Reading mutations in a minibinder against a Streptomyces DUF6415 protein

The target, a DUF6415 family natural product biosynthesis protein from Streptomyces: MTSTPPEAAATQGPDVPPDGDQRPVDVETIRASIAEAHRLRGLAATDAELLDVTAALRGHIAVLLPDVQAATDELWHGSLEWSRRSGRLSGIRAQCDQKVGAGKLASYVQVNQLQRDCEWLLTDYEARQK

The starting binder, 83 residues long: VSIPELFKPAEFINNKMENTDDTFDFLQEILEELEDDDDDDDDDDDDDFIEEIYDYYRQLYRRRKILKKIYDSLLQLIVDLAN

In silico complex, binder last:
């Protein structure tokens, strides 16, 4: 009988494996971007703030989309649920690919649309994580 | 073309109409914010922005009418195929 493994296997401190390699979805960062988008609805946002939150939301959507698409692909392809989700996901892709319109109003509208899409994706992701 | 295959484009168009309706609500919230501003001093910049919002509203309204026609056509085709 070899001895029991060292207590280092029960320790989490400096021996913790890298978190970044195991978890591509950072829910807290996504929620922060959604909250920032809501704050910017106050109409005092700078162009830089609108660009930064737009880029963040697009990045979050790009991370969430493959997971939500894979879950959708597992549904029966004749079902109404599959059709509704597939149509919604196609709409989210089209919105995310849309170029930034000229002017401040277009930027506010785009941020609002991206925030809604990101929140829908996150809600679906979290429902399956329990 | 089968009935399930027609629901996908119908749901895509429906999602675009829902986005349009949410954008109408968002624009209304902006308009209410600008009209309730305590430091309303007849600033011409605000009037130009309000006009931009109304222009956007009109464009969005026209787009929604087109989407509605496409959506209704898709639903009618589904009904025709089911009969």
């Amino acid at each position: 009988m070899t001895s029991t493994p060292p207590e280092a296997a029960a320790t989490q401190g400096p021996d913790v494996p890298p978190d970044g390699d195991q978890r591509p979805v950072d829910v807290e960062t996504i929620r922060a971007s959604i909250a920032e988008a809501h704050r910017l609805r106050g109409l005092a946002a700078t162009d830089a703030e609108l660009l930064d939150v737009t880029a963040a939301l697009r990045g979050h959507i790009a991370v969430l989309l493959p997971d939500v698409q894979a879950a959708t692909d597992e549904l029966w392809h004749g079902s109404l649920e599959w059709s509704r989700r597939s149509g919604r996901l196609s709409g989210i892709r089209a919105q995310c690919d849309q170029k930034v319109g000229a002017g401040k109003l277009a930027s506010y509208v785009q941020v609002n649309q991206l925030q809604r899409d990101c929140e829908w994706l996150l809600t679906d992701y979290e429902a399956r994580q329990k | 073309v089968s009935i399930p295959e027609l629901f996908k484009p119908a749901e895509f168009i429906n999602n675009k109409m829902e986005n349009t309706d949410d954008t109408f609500d968002f624009l209304q919230e902006i308009l209410e914010e600008l009209e309730d501003d305590d430091d309303d001093d007849d600033d011409d910049d605000d009037d130009d922005f309000i006009e931009e919002i109304y222009d956007y509203y009109r464009q969005l309204y026209r787009r929604r009418k087109i989407l509605k026609k496409i959506y209704d056509s898709l639903l009618q085709l589904i009904v025709d195929l089911a009969n």

The site is mostly helical. The binder's first helix runs from the target's Gly78 and Leu80, along the stretch from Ser83 to Gly91, past Arg116, Val109 and Tyr108, and on to Arg41 and Leu43. Its second helix gathers around the target's Leu105. All structures and binding effects here are computed predictions, with no experimental measurement behind them.

Each candidate is compared with the parent sequence, meaning the best design so far. Mutated residues always belong to the binder.

Problem. What happens when Lys8, in the first helix, changes to Gln?

Solution. Predicted binding is essentially unchanged, and the parent stays. Lys8 rests against the target's Trp82 and Ser86, while Gln lies against Ser83 and Ser86. The binder's Glu11 also loses its salt bridge to target Arg84, so neither that pairing nor the lysine's charge seems essential.

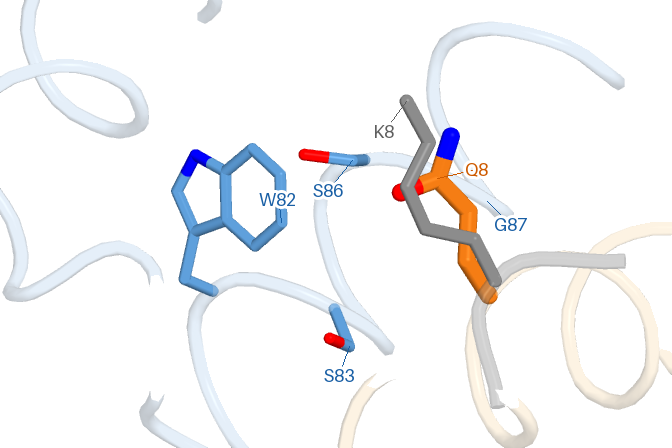
Lys8 to Gln near target Trp82, Ser83, Ser86 and Gly87, with the old side chain gray, the new one orange and target residues blue. The close-ups each come from a single predicted structure, whose polar contacts are dashed; only those that persist from model to model count as bonds in the text.

Problem. How do Asn15 to Gln, Thr23 to Met and Leu34 to Phe fare together?

Solution. This candidate is expected to be a much weaker binder and is dropped. Gln15 adds a hydrogen bond to the target's Arg88, but Met23 loses the one threonine makes to Gln113. Phe34 still meets target Leu43, while the binder's Ile30 loses that contact and Phe26 leaves target Val109. The larger side chains may disturb neighboring packing, though no single mutation can be blamed.

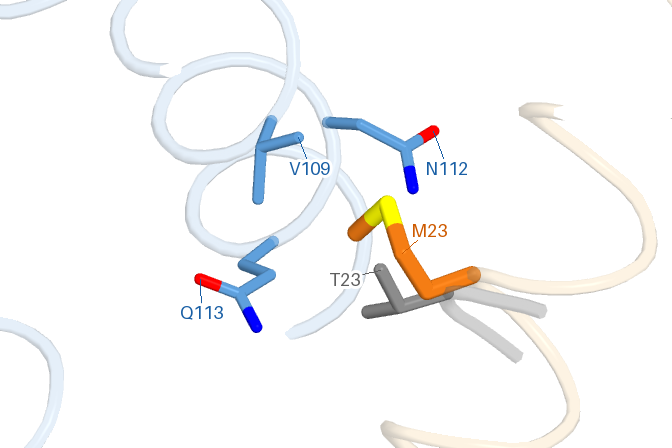
Thr23 to Met beside target Val109, Asn112 and Gln113.

Problem. What is the effect of Ile53 to Leu, in the second helix?

Solution. It is predicted to weaken binding, so Ile stays. Ile53 packs against the target's Leu105, which Leu only grazes. The two are equal in size but branch at different carbons, suggesting that shape matters here as well as hydrophobicity.

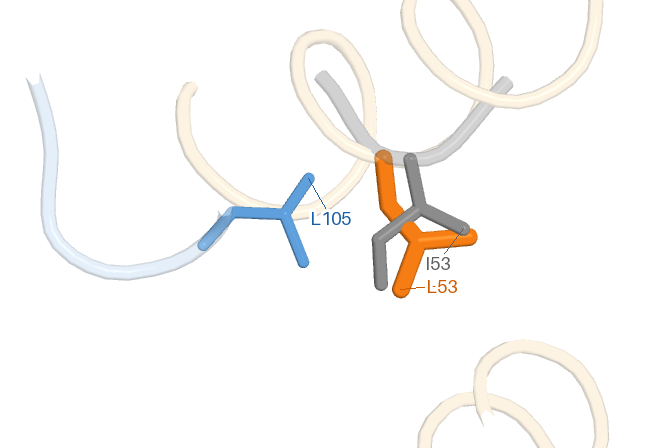
Ile53 to Leu beside target Leu105.

Problem. What about its neighbor, Glu52 to Tyr?

Solution. The computed effect is neutral, and Glu is retained. Both side chains lie against the target's Leu105, so an aromatic ring apparently offers little beyond glutamate's carbon stem. Elsewhere the salt bridges to target Arg84 and Arg116 disappear, with no net predicted cost.

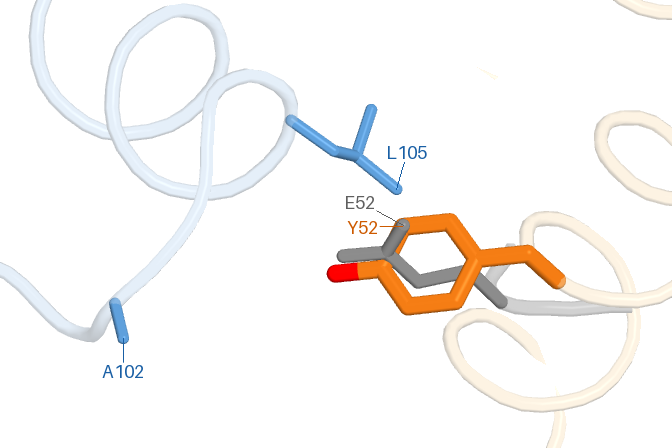
Glu52 to Tyr near target Ala102 and Leu105.

Problem. How does the first helix respond to Glu29 to Asp?

Solution. Binding is expected to stay about the same, and the parent stands. Asp is one carbon shorter yet keeps the salt bridge with the target's Arg41, whose long, flexible side chain can probably meet either acid.

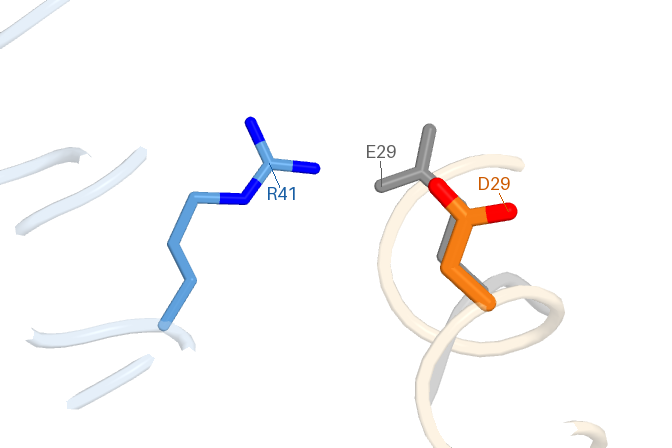
Glu29 to Asp opposite target Arg41.

Problem. What follows from Phe49 to Leu, in the second helix?

Solution. The mutation is computed to be unfavorable and is set aside. Phe49 packs on the target's Leu105, whereas Leu makes no lasting contact with the target. The smaller side chain probably cannot span the gap.

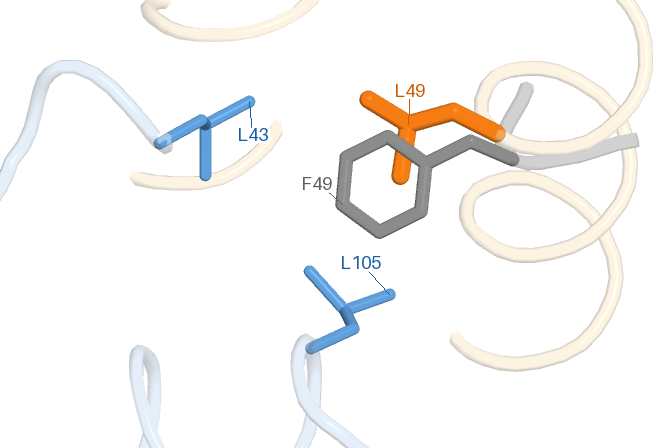
Phe49 to Leu near target Leu43 and Leu105.

Problem. What comes of combining Phe7 to Met, Phe12 to Tyr and Glu52 to Arg?

Solution. The combination is expected to hurt binding, so the parent remains. Tyr12 extends phenylalanine's contact with target Ser90 and Gly91 to Gly87 and Ala94. However, Met7 only brushes target Leu80, where Phe sits firmly, and Arg52 hardly reaches Leu105. Looser packing at either place could explain the result.

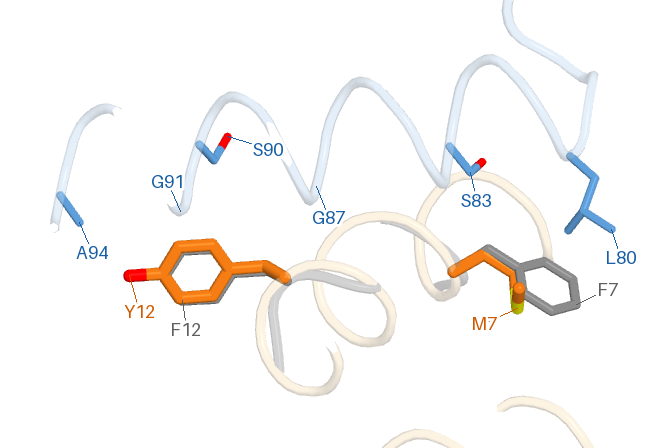
Phe12 to Tyr and Phe7 to Met along target Leu80, Ser83, Gly87, Ser90, Gly91 and Ala94.

Problem. How does a candidate with Phe12 to Arg, Asn15 to Trp and Phe49 to Leu compare?

Solution. It is predicted to bind about as well as the parent, which is kept. Leu49 again loses the target's Leu105. Arg12 gives up target Gly91 but hydrogen-bonds to Ser90, and Trp15 covers Arg88, Gly91, Ile92 and Gln95, where Asn reaches only Arg88. Since Leu49 alone is computed to hurt, one or both of the other mutations probably compensate.

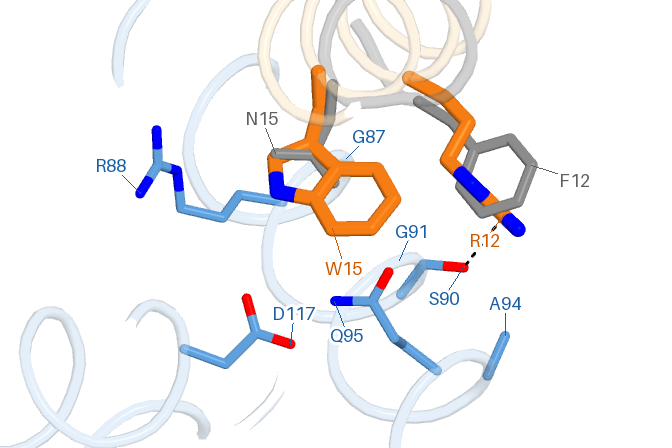
Asn15 to Trp and Phe12 to Arg near target Gly87, Arg88, Ser90, Gly91 and Gln95.

Problem. What do Pro4 to Ala, Asp22 to Glu and Phe26 to Tyr do together?

Solution. They make little difference to predicted binding and are not adopted. Ala4 loses proline's contact with the target's Gly78. Glu22 preserves the salt bridge to target Arg116, and Tyr26 lies against Arg41, Tyr108, Val109 and Asn112 just as Phe does. Both retain the chemistry of the residues they replace.

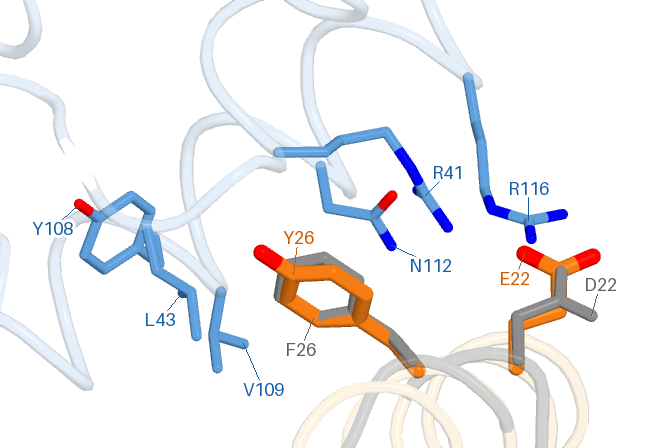
Phe26 to Tyr and Asp22 to Glu near target Arg41, Tyr108, Val109, Asn112 and Arg116.

Problem. What is the result of Phe12 to Leu, Phe26 to Ser and Leu34 to Phe?

Solution. These are predicted to weaken binding greatly, and the candidate is discarded. It has no reliable modelled placement, so its contacts cannot be read. Small, polar Ser26 plausibly leaves the surface around target Tyr108 and Val109 uncovered, but the other mutations may contribute. Phe34 also appears in the earlier candidate with a large predicted loss.

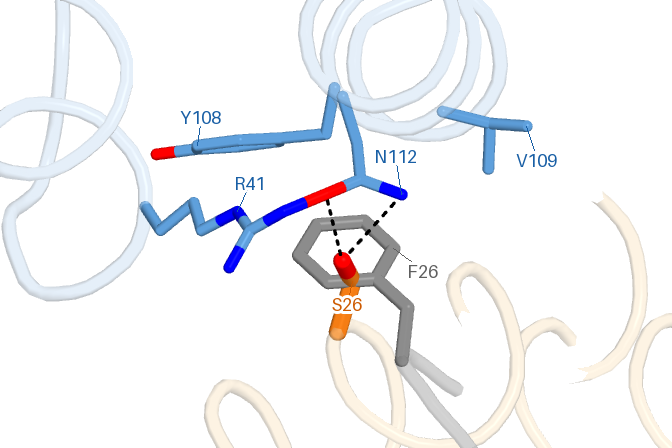
Phe26 to Ser beside target Arg41, Tyr108, Val109 and Asn112.

Problem. What does Leu27 to Glu, in the first helix, do by itself?

Solution. It is computed to be strongly unfavorable, so Leu stays. Leu27 makes only glancing contact with the target's Leu105 and Val109, yet the variant finds no dependable binding position. That light contact does not explain so large an effect. A charge may be costly beside this nonpolar patch, or Leu27 may support the binder's own fold.

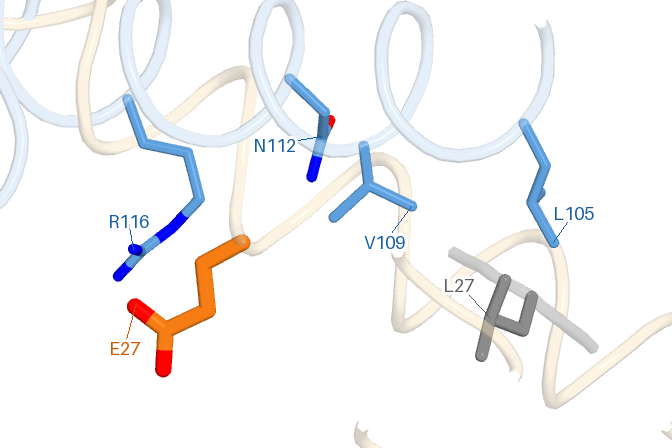
Leu27 to Glu, with the variant laid onto the parent's pose, near target Leu105, Val109, Asn112 and Arg116.

Problem. How do Glu11 to Asn, Asn15 to Thr and Leu27 to Pro fare as a set?

Solution. A far weaker binder is expected, and the parent is kept. Again the modelled placement is uncertain. Asn11 removes the charge that pairs with target Arg84, and Thr15 alters the residue facing Arg88. Pro27 lacks a backbone amide hydrogen and may break the helix, making it a likely but unproven cause.

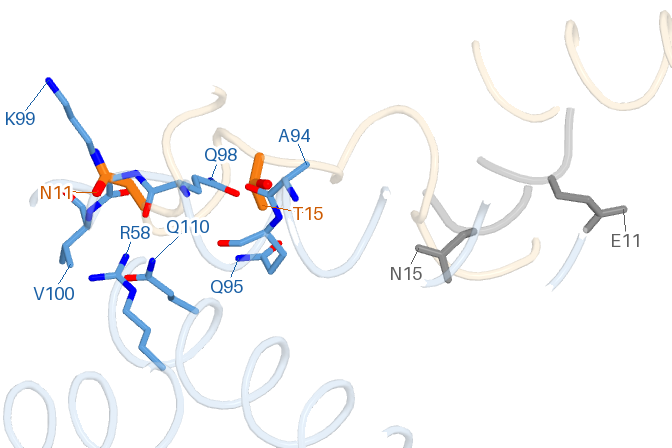
Glu11 to Asn and Asn15 to Thr, with the variant laid onto the parent's pose and target residues including Ala94, Gln95, Gln98 and Lys99 drawn.

Problem. What is the effect of Asn15 to Tyr alone?

Solution. It is predicted to strengthen binding, and this candidate becomes the parent sequence. Asn touches only the target's Arg88, while Tyr also lies over Gly91 and Ile92 and hydrogen-bonds to Asp117. Glycine's lack of a side chain probably leaves room for the ring, with the hydroxyl reaching an acceptor beyond. The binder's Glu11 switches its salt bridge from target Arg84 to Arg88.

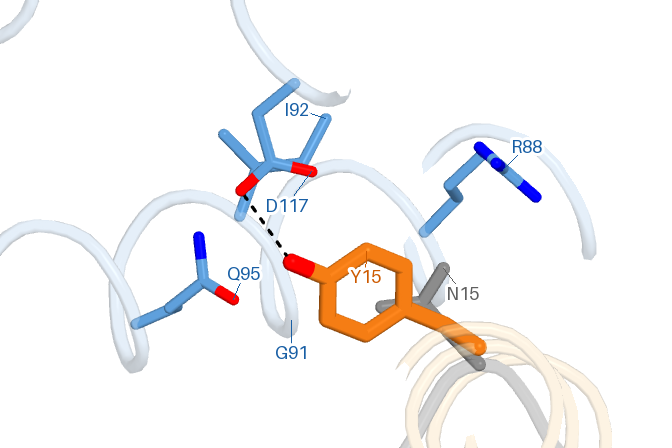
Asn15 to Tyr among target Arg88, Gly91, Ile92, Gln95 and Asp117.

Problem. With Tyr15 in place, what does Phe7 to Val do?

Solution. It is expected neither to help nor to hurt, so Phe remains. Val gives up the target's Leu80, keeps Arg84 and picks up Ser83. This end of the helix seems able to accept a smaller hydrophobic residue.

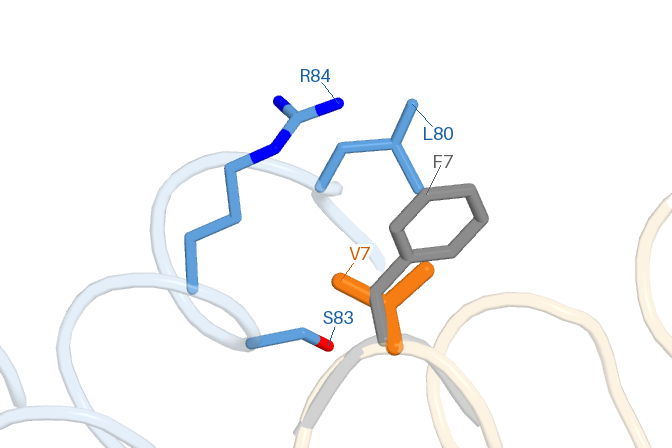
Phe7 to Val near target Leu80, Ser83 and Arg84.

Problem. What happens with Lys8 to Phe, Asn19 to Ala and Phe26 to Leu?

Solution. This candidate is expected to be a stronger binder, and all three mutations pass into the parent sequence. Phe8 keeps lysine's current contacts with target Ser83 and Ser86 and adds Gly87 and Ser90, small residues that should suit a flat ring. Ala19 surrenders a hydrogen bond to target Gln95, while Leu26 retains the partners of Phe26. The binder's Ile30 shifts from target Leu43 to Tyr108, and Glu33 gains a hydrogen bond to the Leu43 backbone. The credit cannot be assigned to any one mutation.

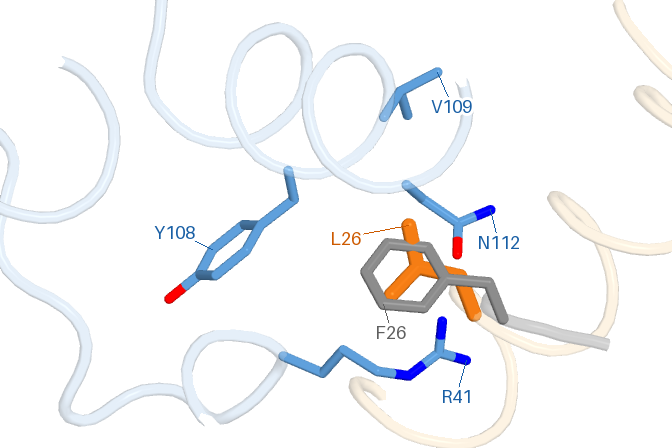
Phe26 to Leu against target Arg41, Tyr108, Val109 and Asn112.

Problem. How does this parent respond to Pro4 to Leu, Phe7 to Val and Phe12 to Tyr?

Solution. Predicted binding hardly moves, and the mutations are left behind. Leu4 keeps the backbone hydrogen bond to the target's Ser83 and adds packing on Gly78 and Leu80. Val7 trades target Leu80 for Ser83, and Tyr12 trades Gly87 for Ala94. Contacts seem to be largely redistributed.

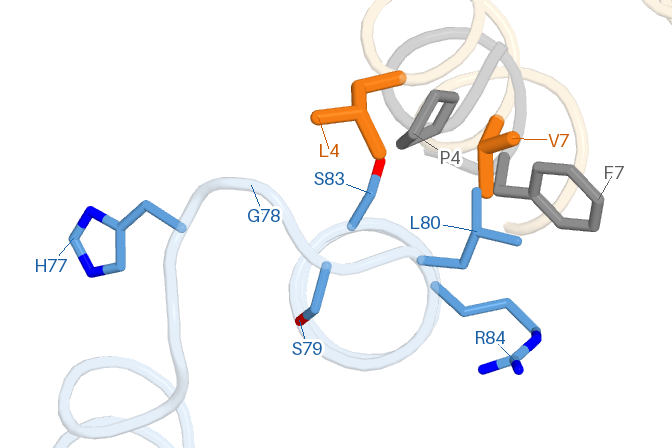
Pro4 to Leu and Phe7 to Val near target Gly78, Leu80, Ser83 and Arg84.

Problem. What about Pro4 to Leu with Thr23 to Ser and Ile30 to His?

Solution. The set is computed to be unfavorable and is not kept. Leu4 reaches the target's Leu80. His30 keeps isoleucine's contact with target Tyr108, adds Leu43 and hydrogen-bonds to the Arg41 backbone. Ser23, lacking threonine's methyl group, only skims target Val109, and that lost packing may outweigh the gains.

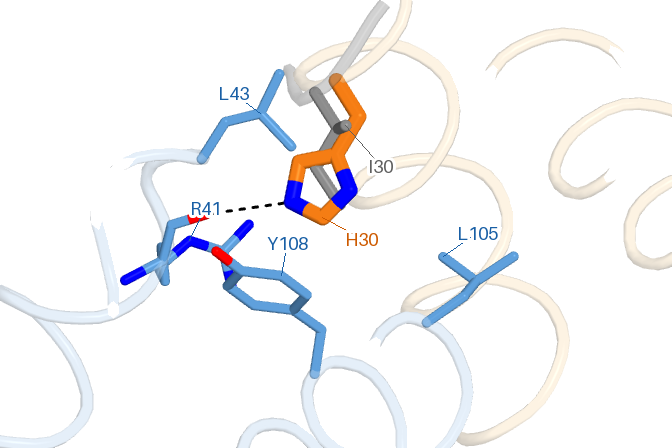
Ile30 to His near target Arg41, Leu43, Leu105 and Tyr108.

Problem. What if Pro4 to Leu and Ile30 to His come with Asp41 to Gly, in the binder's loop?

Solution. The computed effect is about neutral, so the parent stands. Leu4 and His30 make much the same contacts as before, and neither Asp41 nor Gly41 steadily touches the target. With Thr23 retained the predicted loss disappears, which points to Ser23 as its cause unless the loop mutation compensates.

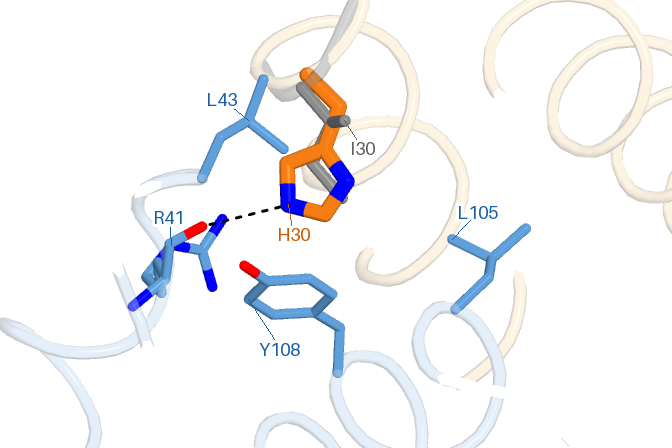
Ile30 to His in this candidate, with target Arg41, Leu43, Leu105 and Tyr108.

Problem. What does Ile30 to His do on its own?

Solution. It is expected to leave binding much as it is, and Ile stays. His again hydrogen-bonds to the backbone of target Arg41 and packs on Leu43 and Tyr108. The new bond may merely repay the cost of drawing a polar ring out of water.

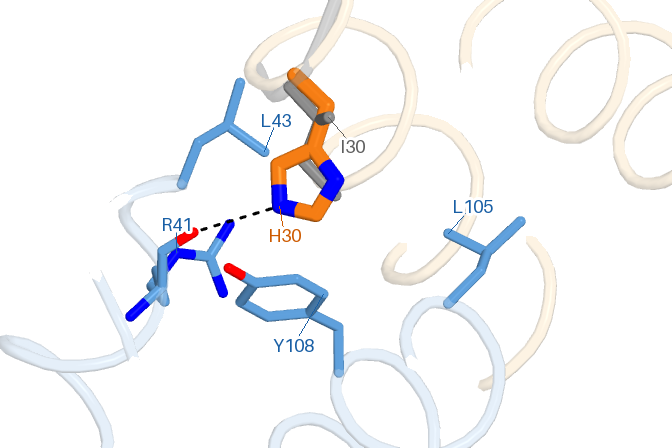
Ile30 to His alone, beside target Arg41, Leu43, Leu105 and Tyr108.

The best design overall carries Lys8 to Phe, Asn15 to Tyr, Asn19 to Ala and Phe26 to Leu. Its interface is modelled with confidence, and it is predicted to bind far more strongly than the starting binder.

Its sequence: VSIPELFFPAEFINYKMEATDDTFDLLQEILEELEDDDDDDDDDDDDDFIEEIYDYYRQLYRRRKILKKIYDSLLQLIVDLAN

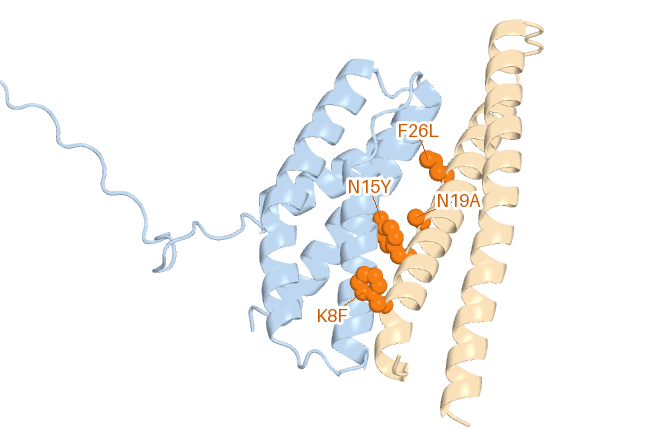
The whole final complex, with the target pale blue, the binder pale orange and side chains that differ from the start as orange spheres.

For this target, the predictions favor aromatic side chains on the binder's first helix, facing the small residues from target Ser83 to Gly91. Tyr15 has the clearest support, pairing ring packing with a hydrogen bond to target Asp117. Phe8 and Phe12 lie alongside it, although their separate contributions are not established. Acids at binder positions 11, 18, 22 and 29 meet the target's Arg88, Arg116 and Arg41, and either Asp or Glu appears to serve at 22 and 29.

Around the target's Leu105, Tyr108 and Val109, the predictions favor well-fitted nonpolar packing: Phe49, Ile53, Leu27, the methyl group of Thr23, and Leu or an aromatic ring at 26. Binder positions 4, 7 and 30 look more forgiving. The predictions argue against Glu at 27 and Leu at 49 or 53 and, less certainly because they come only in combinations, against Pro27, Ser23, Ser26, Met23 and Phe34. An added hydrogen bond or contact does not by itself guarantee stronger predicted binding.